# Designing a minibinder for a Nitrospirota winged-helix regulator

The target is a winged helix-turn-helix transcriptional regulator from a Nitrospirota bacterium, or possibly one domain of it.

Target sequence: MARVEEIQTMNTARQNEDLKGVCKETAKLFKILSNSVRLEILCHILSRKEICVKNLTEFLGRRQANVSQHLAILRNTGIIDFTRRENYVCYFLKDKKLVKLLMEFKSTIGKSRMIDFCREDGRGILVEQKFKLITAK

Starting binder: SEAEKRRALSLVNYHIGEARKEIRKEERALRILRAQGAPRADQEEVAGDLAEDRQSLRFFYRDRRAIRAS

Co-folded model of the target and the binder:
């Protein structure tokens, strides 16, 4: 009886510390994602598996230094990684769990402008197939 | 790891180089616009671009310092 209560107390304290840690990491992720330019970057990377900085700046219509700063932020947190080629740098999603999360957000929120945006270029890898099943409600 | 540090430095140095190239172009353009008496709006547009790119360059220098210190 006393031993069971002691174990339950220790498990509750451990659960609270685990929750605290998870909440801190979750808040950090949301802070990184709470920027429209970074969300656009992630959309383009998701749609194409990989995208080089030059192409990304063309699609976004933004100066390369600004785009590169956002790319560095995303890379420093482990969300994306890069491949260096002779004359350019290309980025891809490193965090597979984030890919699943982004797909669920798109499925829930936007069957809308984000899908049209990704489909507009016509050069994204199977973008329209990825978002065909996004339905209202 | 030492390999990951070298990768990170290679990347940030690439971004620094590209940002500095753009800043040099913008500085030259602004100098020409001012010498020609171009409209204030045109000058302010380039000056704004320059300020934004300088801010990004400062970010990259801070990032590089952090990588070197790791």
């Amino acid at each position: 009886m006393a031993r069971v209560e002691e174990i339950q107390t220790m498990n509750t304290a451990r659960q609270n510390e685990d929750l605290k840690g998870v909440c801190k990491e979750t808040a950090k992720l949301f802070k990184i994602l709470s920027n429209s330019v970074r969300l656009e970057i992630l959309c383009h990377i998701l749609s194409r598996k990989e995208i080089c900085v030059k192409n990304l700046t063309e699609f976004l219509g933004r100066r390369q230094a600004n785009v590169s700063q956002h790319l560095a932020i995303l890379r420093n947190t482990g969300i994306i990684d890069f491949t260096r080629r002779e004359n350019y740098v290309c980025y891809f999603l490193k965090d597979k769990k984030l890919v699943k999360l982004l797909m669920e957000f798109k499925s829930t929120i936007g069957k809308s402008r984000m899908i049209d945006f990704c489909r507009e270029d016509g050069r994204g890898i199977l973008v329209e197939q990825k978002f065909k099943l996004i339905t209202a409600k | 790891s030492e390999a990951e540090k070298r990768r990170a430095l290679s990347l940030v140095n690439y971004h620094i180089g590209e940002a500095r190239k753009e800043i040099r172009k913008e500085e030259r353009a602004l100098r020409i616009l001012r010498a020609q008496g171009a409209p204030r709006a045109d000058q302010e547009e380039v000056a704004g671009d320059l300020a934004e790119d300088r801010q990004s360059l400062r970010f990259f220098y801070r990032d590089r310092r952090a990588i070197r210190a790791s």

All structures and binding effects described here are computed, and none has been measured.

## Contacts with the target's R63 and F82

The first mutant carries E52->A in helix 2 of the binder, where the glutamate lies against the target's R63. The substitution is predicted to weaken binding, so the starting design remains the incumbent. Alanine makes no lasting contact with the target, probably because it is too short to reach the arginine.

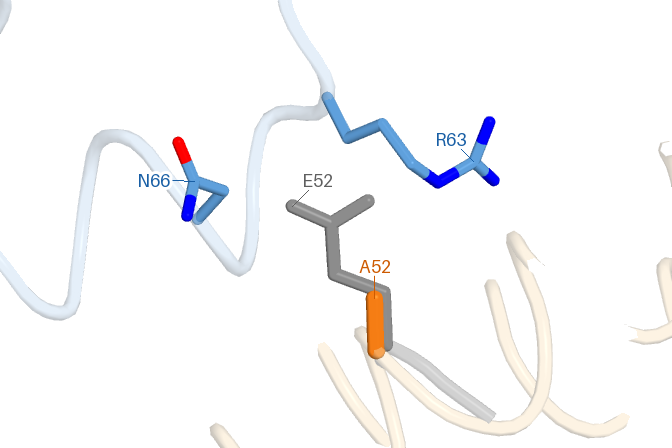
E52->A beside the target's R63 and N66, with the old side chain in gray, the new one in orange and target residues in blue. These views use one predicted model apiece and draw its polar contacts as dashes; the text follows the consensus of the predictions, so the two can differ.

R7->F changes a helix 1 arginine that forms a salt bridge with the target's D81, rests on F82 and hydrogen-bonds to its backbone, while sitting near the like charge of R75. Predicted binding is far weaker. The mutant has no reliable modelled pose, so its contacts cannot be read. A phenyl ring can form neither the salt bridge nor the hydrogen bond, which likely outweighs any relief from repulsion.

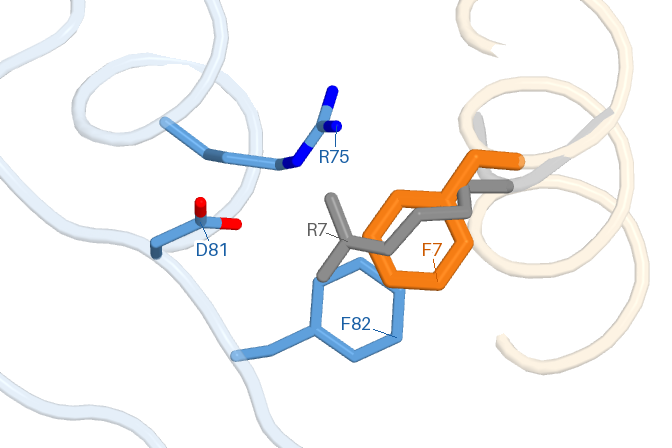
R7->F with the target's R75, D81 and F82.

The next mutant combines L11->F and S56->T. In helix 1, L11 nestles among the target's R75, F82, V89 and Y91; in helix 2, S56 touches the target's A65 and hydrogen-bonds to Q69. Together the substitutions are expected to reduce affinity. T56 keeps the serine's contacts, while F11 reaches the target's L71 and A72 but leaves V89. The binder's R7 also stops resting on F82, and its F59 loses I73. The larger ring may push the binder out of position, though neither substitution is tested alone.

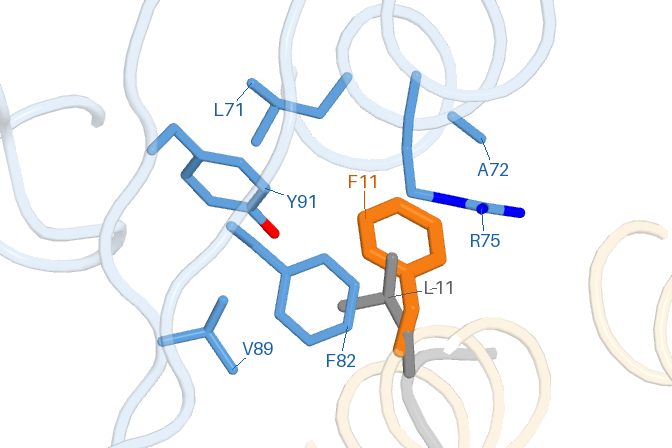
L11->F among the target's L71, A72, R75, F82, V89 and Y91.

E26->D shortens a helix 1 acid that only grazes the target's R63. This is predicted to strengthen binding, and the mutant becomes the incumbent. D26 forms a salt bridge with R63, and the binder's E22 gains hydrogen bonds to the backbone of the target's Q64 and A65. The charge is unchanged, so the benefit probably comes from better placement of the carboxylate.

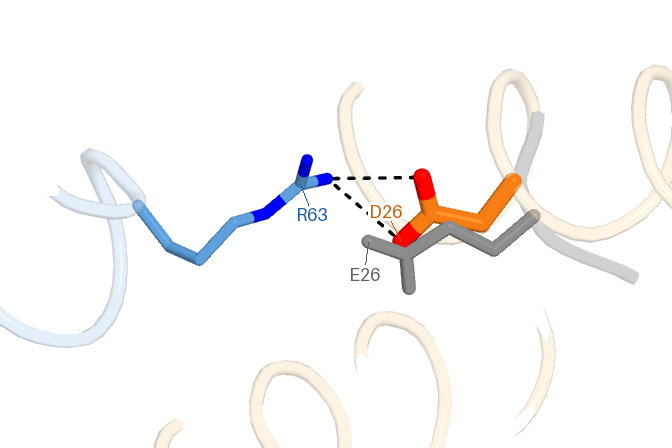
E26->D next to the target's R63.

E22->F and D53->E come together. The binder's E22, in helix 1, pairs with the target's R63, lies against Q64 and makes those new backbone hydrogen bonds. Its D53, in helix 2, also contacts R63 and forms a salt bridge with it. The pair is predicted to destabilize the complex and is dropped. E53 retains a salt bridge, but F22 keeps only the contact with Q64. Hydrogen bonds from the binder's H15 to S68 and from its S56 to Q69 also disappear. Losing the polar contacts of E22 is a plausible cause, although the longer acid at 53 may contribute.

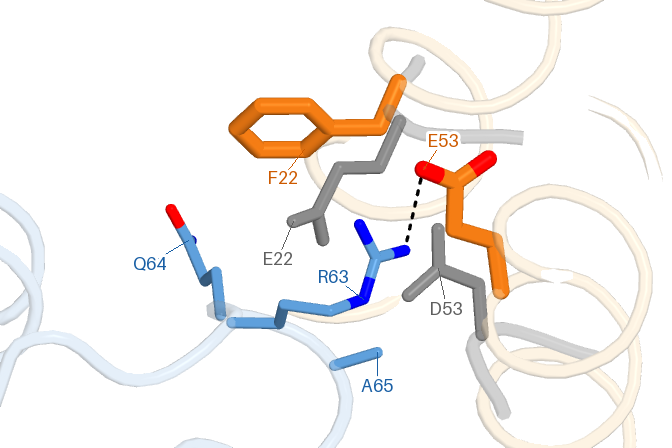
E22->F and D53->E around the target's R63, Q64 and A65.

## The helix bearing the target's Q69 and the neighboring strands

D63->E lengthens an acid near the end of the binder's helix 2 that hydrogen-bonds to the target's N76. Predicted binding is essentially unchanged, and the incumbent keeps D63. Glutamate makes the same hydrogen bond, suggesting that this edge of the interface accommodates either length.

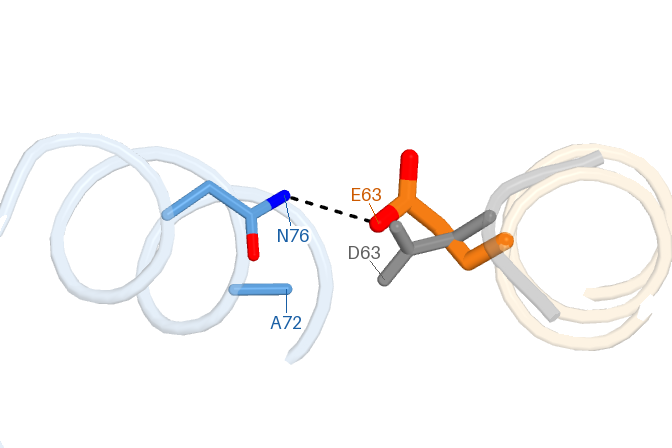
D63->E near the target's A72 and N76.

One turn earlier in that helix, F59->H replaces a ring that sits on the target's Q69, A72 and I73. A large drop in affinity is expected. Histidine stays against Q69 and hydrogen-bonds to it, but loses A72 and I73, and the binder's E22 loses its salt bridge with R63. A smaller, polar ring seems a poor cover for this nonpolar patch, even with an added hydrogen bond.

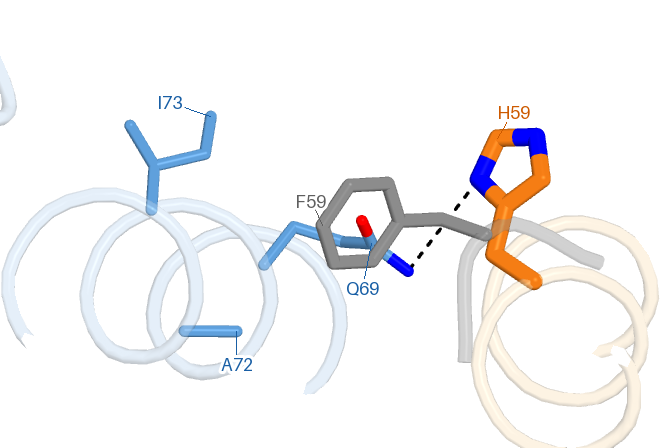
F59->H against the target's Q69, A72 and I73.

S10->A removes a helix 1 hydroxyl that hydrogen-bonds to the target's R84. The predicted effect on binding is negligible, so serine stays. Alanine hardly reaches R84, and the binder's Y14 also loses touch with that arginine. The hydrogen bond apparently adds little, perhaps because water can serve R84 equally well.

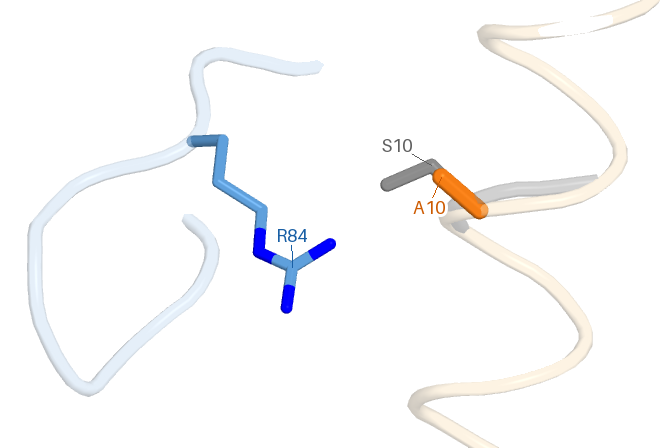
S10->A beside the target's R84.

D53->S takes away the helix 2 acid that leans on the target's R63 and forms a salt bridge with it. The substitution is predicted to boost binding and joins E26->D in the incumbent. Serine only brushes R63 and A65, and the binder's D49 loses its own salt bridge with R63, while S56 settles against Q69. The contacts do not fully explain the gain. With the binder's E22 and D26 already serving R63, a small neutral residue may ease crowding there.

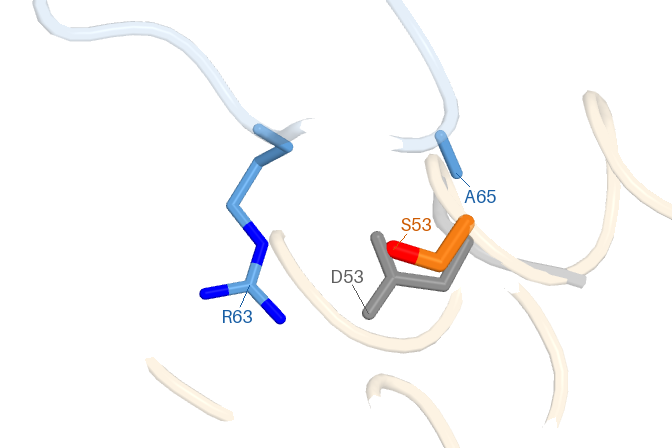
D53->S near the target's R63 and A65.

F59->L puts an aliphatic side chain in place of the binder's ring on the target's Q69, A72 and I73. Predicted binding is much weaker. Leucine just skims Q69 and misses the other residues, and new contacts elsewhere, such as the binder's E18 with the target's Q64, do not compensate. Hydrophobicity alone appears insufficient here without the reach and flat face of phenylalanine.

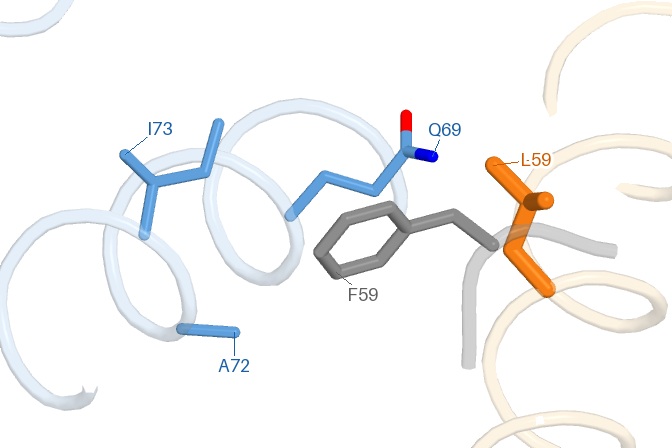
F59->L with the target's Q69, A72 and I73.

In helix 1, Y14->E replaces a tyrosine that lies across the target's R84, Y88 and V89. This is predicted to destabilize the complex severely. The binder shifts its pose, and E14 finds no stable partner despite the tyrosine's former neighbor being an arginine. The binder's L11 loses R75 and Y91, and its H15 loses the hydrogen bond to S68. The broad aromatic surface probably helps seat the whole helix.

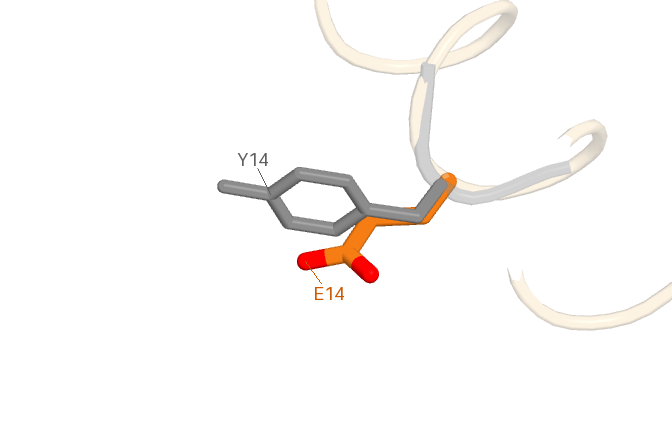
Y14->E, with the old binder overlaid on the new pose and no target residue near enough to draw.

## The target's C-terminal helix and the central interface

L11->V and D49->Y alter both binder helices. L11 contacts the target's R75, F82, V89 and Y91, while D49 touches only R63. The combination is expected to enhance affinity, and both substitutions enter the incumbent. V11 keeps the leucine's partners except Y91. Y49 stays on R63 and also reaches V127 and F131 in the target's C-terminal helix. The binder's K25 now meets F131, and its D42 and E45 meet I134. Extending the interface onto this largely nonpolar surface is an attractive explanation, but the share due to each substitution is unknown.

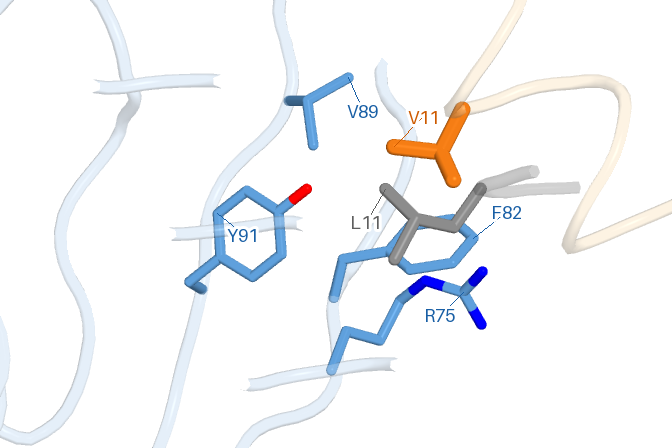
L11->V among the target's R75, F82, V89 and Y91.

F60->W enlarges a helix 2 ring that rests on the target's S68 and Q69. It is predicted to diminish binding. Tryptophan hydrogen-bonds to S68 and touches A72, but leaves Q69. The binder's H15 loses its own hydrogen bond to S68 and its packing against Y91, and V11 loses R75. The indole seems to gain its contacts at the expense of helix 1.

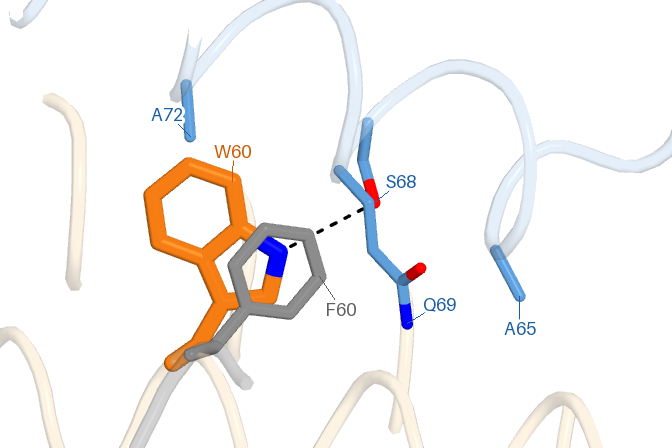
F60->W with the target's A65, S68, Q69 and A72.

E22->W, made alone, replaces the binder's glutamate that pairs with the target's R63 and hydrogen-bonds to the backbone of Q64 and A65. Predicted binding weakens sharply. Tryptophan lies against R63 and hydrogen-bonds to Q64, but the salt bridge and the bond to A65 are gone. The binder's D42 and E45 also lose I134. A carboxylate likely suits this site because it can satisfy the arginine and backbone amides at once.

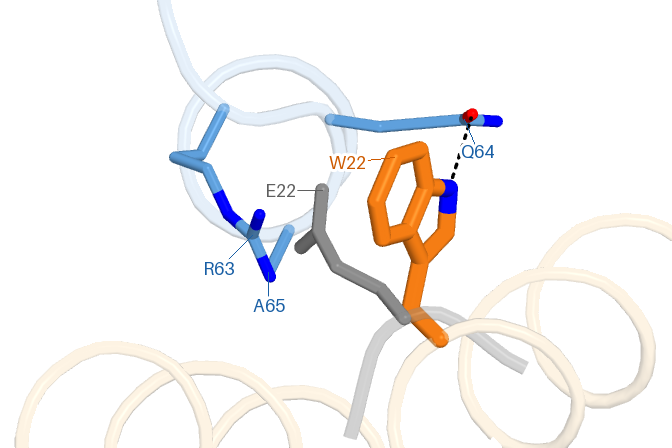
E22->W beside the target's R63, Q64 and A65.

S53->Q lengthens the binder's serine, which makes only faint contact with the target's R63 and A65. The mutant is expected to have greatly reduced affinity. Glutamine presses against both residues, yet the binder's K25, D42 and E45 lose their contacts with the target's F131 and I134. Glutamine is neutral, so bulk is the likely problem, consistent with serine also outperforming aspartate here.

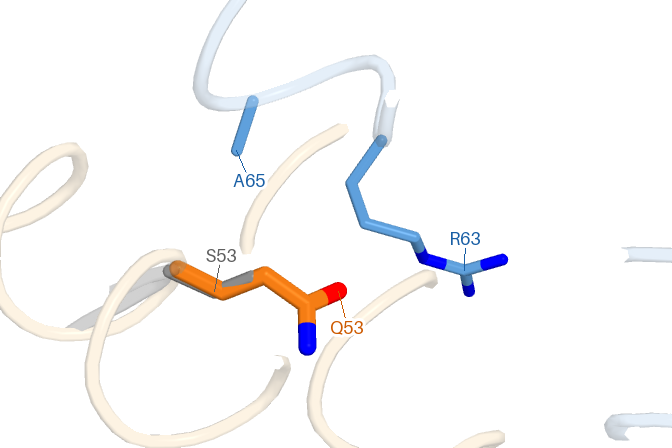
S53->Q between the target's R63 and A65.

V11->F and E18->L both fall in helix 1. V11 sits against the target's R75, F82 and V89, whereas E18 scarcely meets K54 and Q64. The pair is predicted to weaken binding substantially. L18 rests on Q64, and F11 again reaches L71 and A72 while leaving V89. The binder's R7 comes off F82, and its S56 loses the hydrogen bond to Q69. The resemblance to the earlier F11 mutant suggests that the ring is too large, although both times it has a companion substitution.

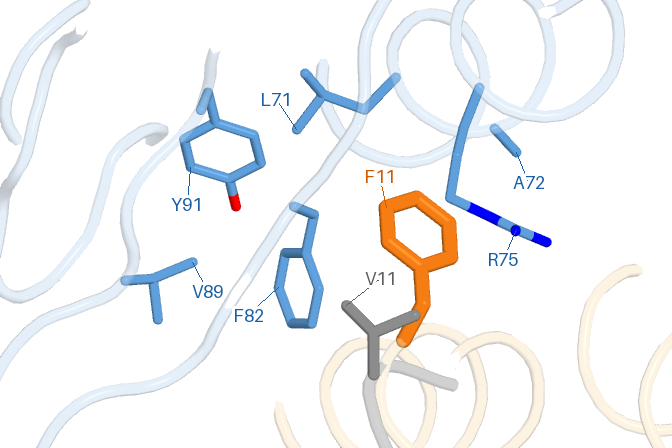
V11->F among the target's L71, A72, R75, F82, V89 and Y91.

E22->I and Y49->L put aliphatic residues near the target's R63. The binder's E22 supplies a salt bridge to it and hydrogen bonds to the Q64 and A65 backbone, and Y49 spans R63, V127 and F131. Predicted binding is far weaker, and the modelled pose is too uncertain to assign contacts. Isoleucine cannot reproduce the polar interactions, and leucine may fall short of the C-terminal helix, but these effects cannot be separated.

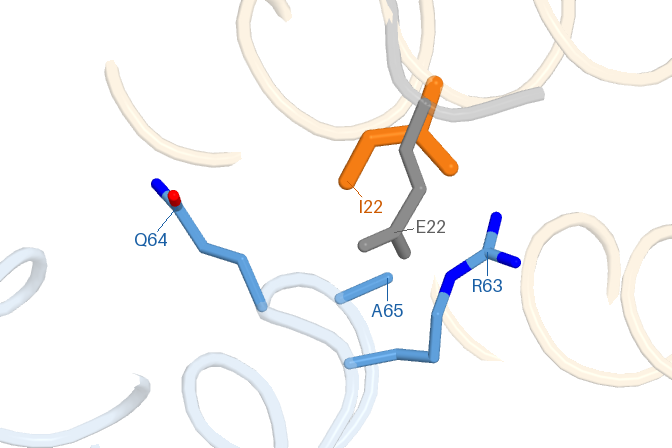
E22->I with the target's R63, Q64 and A65.

E45->K and F59->I both lie in helix 2. E45 forms a salt bridge with the target's K130 and touches I134, while F59 covers Q69, A72 and I73. This mutant is predicted to destabilize the complex considerably. K45 makes no persistent contact, plausibly because K130 repels it, and I59 only brushes Q69. The binder's K25 and D42 also lose the target's C-terminal helix. Either substitution could be responsible, though isoleucine misses the same patch as histidine and leucine.

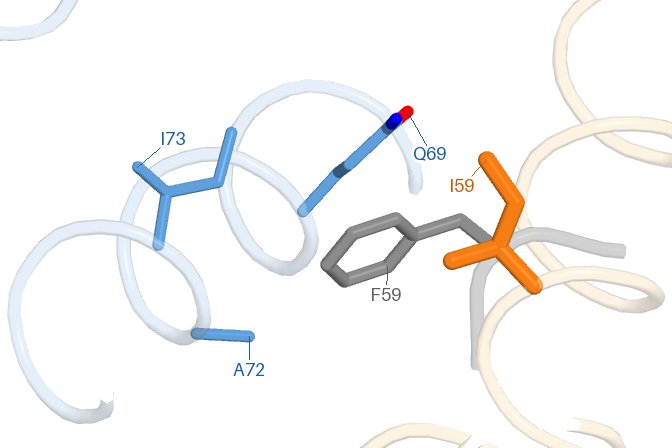
F59->I near the target's Q69, A72 and I73.

## What the target wants from a binder

The best design overall carries L11->V, E26->D, D49->Y and D53->S. Its predicted binding is much stronger than that of the starting design, and its interface is modelled with confidence.

Final binder: SEAEKRRALSVVNYHIGEARKEIRKDERALRILRAQGAPRADQEEVAGYLAESRQSLRFFYRDRRAIRAS

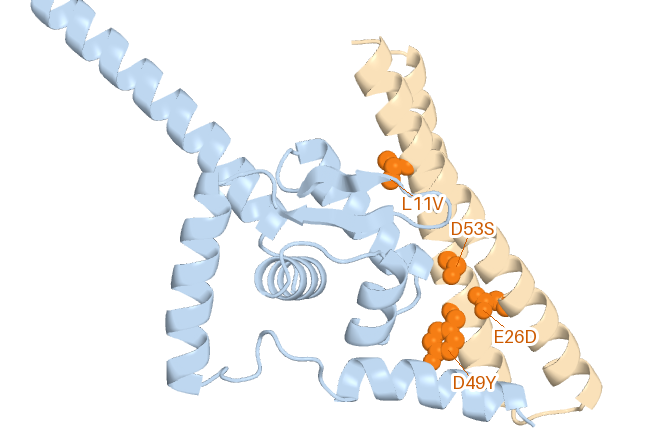
The final complex, with the target in pale blue, the binder in pale orange and side chains that differ from the start as orange spheres.

On the binder's helix 1, the predictions favor arginine at 7 for the target's D81 and F82, and tyrosine at 14 across R84, Y88 and V89. Position 11 appears suited to a modest aliphatic residue, as both mutants with phenylalanine there fare worse. The binder's H15, never varied, hydrogen-bonds to the target's S68 and Y91.

Around the target's R63, placement seems to matter more than the number of acids. The predictions favor glutamate at binder position 22, aspartate at 26 and a small serine at 53, with E52 retained. They disfavor hydrophobic replacements at 22 and longer side chains at 53.

On helix 2, phenylalanine is favored at both 59 and 60. The smaller replacements tried at 59 miss the target's A72 and I73, while tryptophan at 60 disturbs neighboring contacts. Y49 and E45 link the binder to the target's C-terminal helix and look worth keeping, though each is tested only in combination. Positions 10 and 63 tolerate the conservative substitutions tried. Throughout, the predictions disfavor added bulk that gains a local contact while displacing others.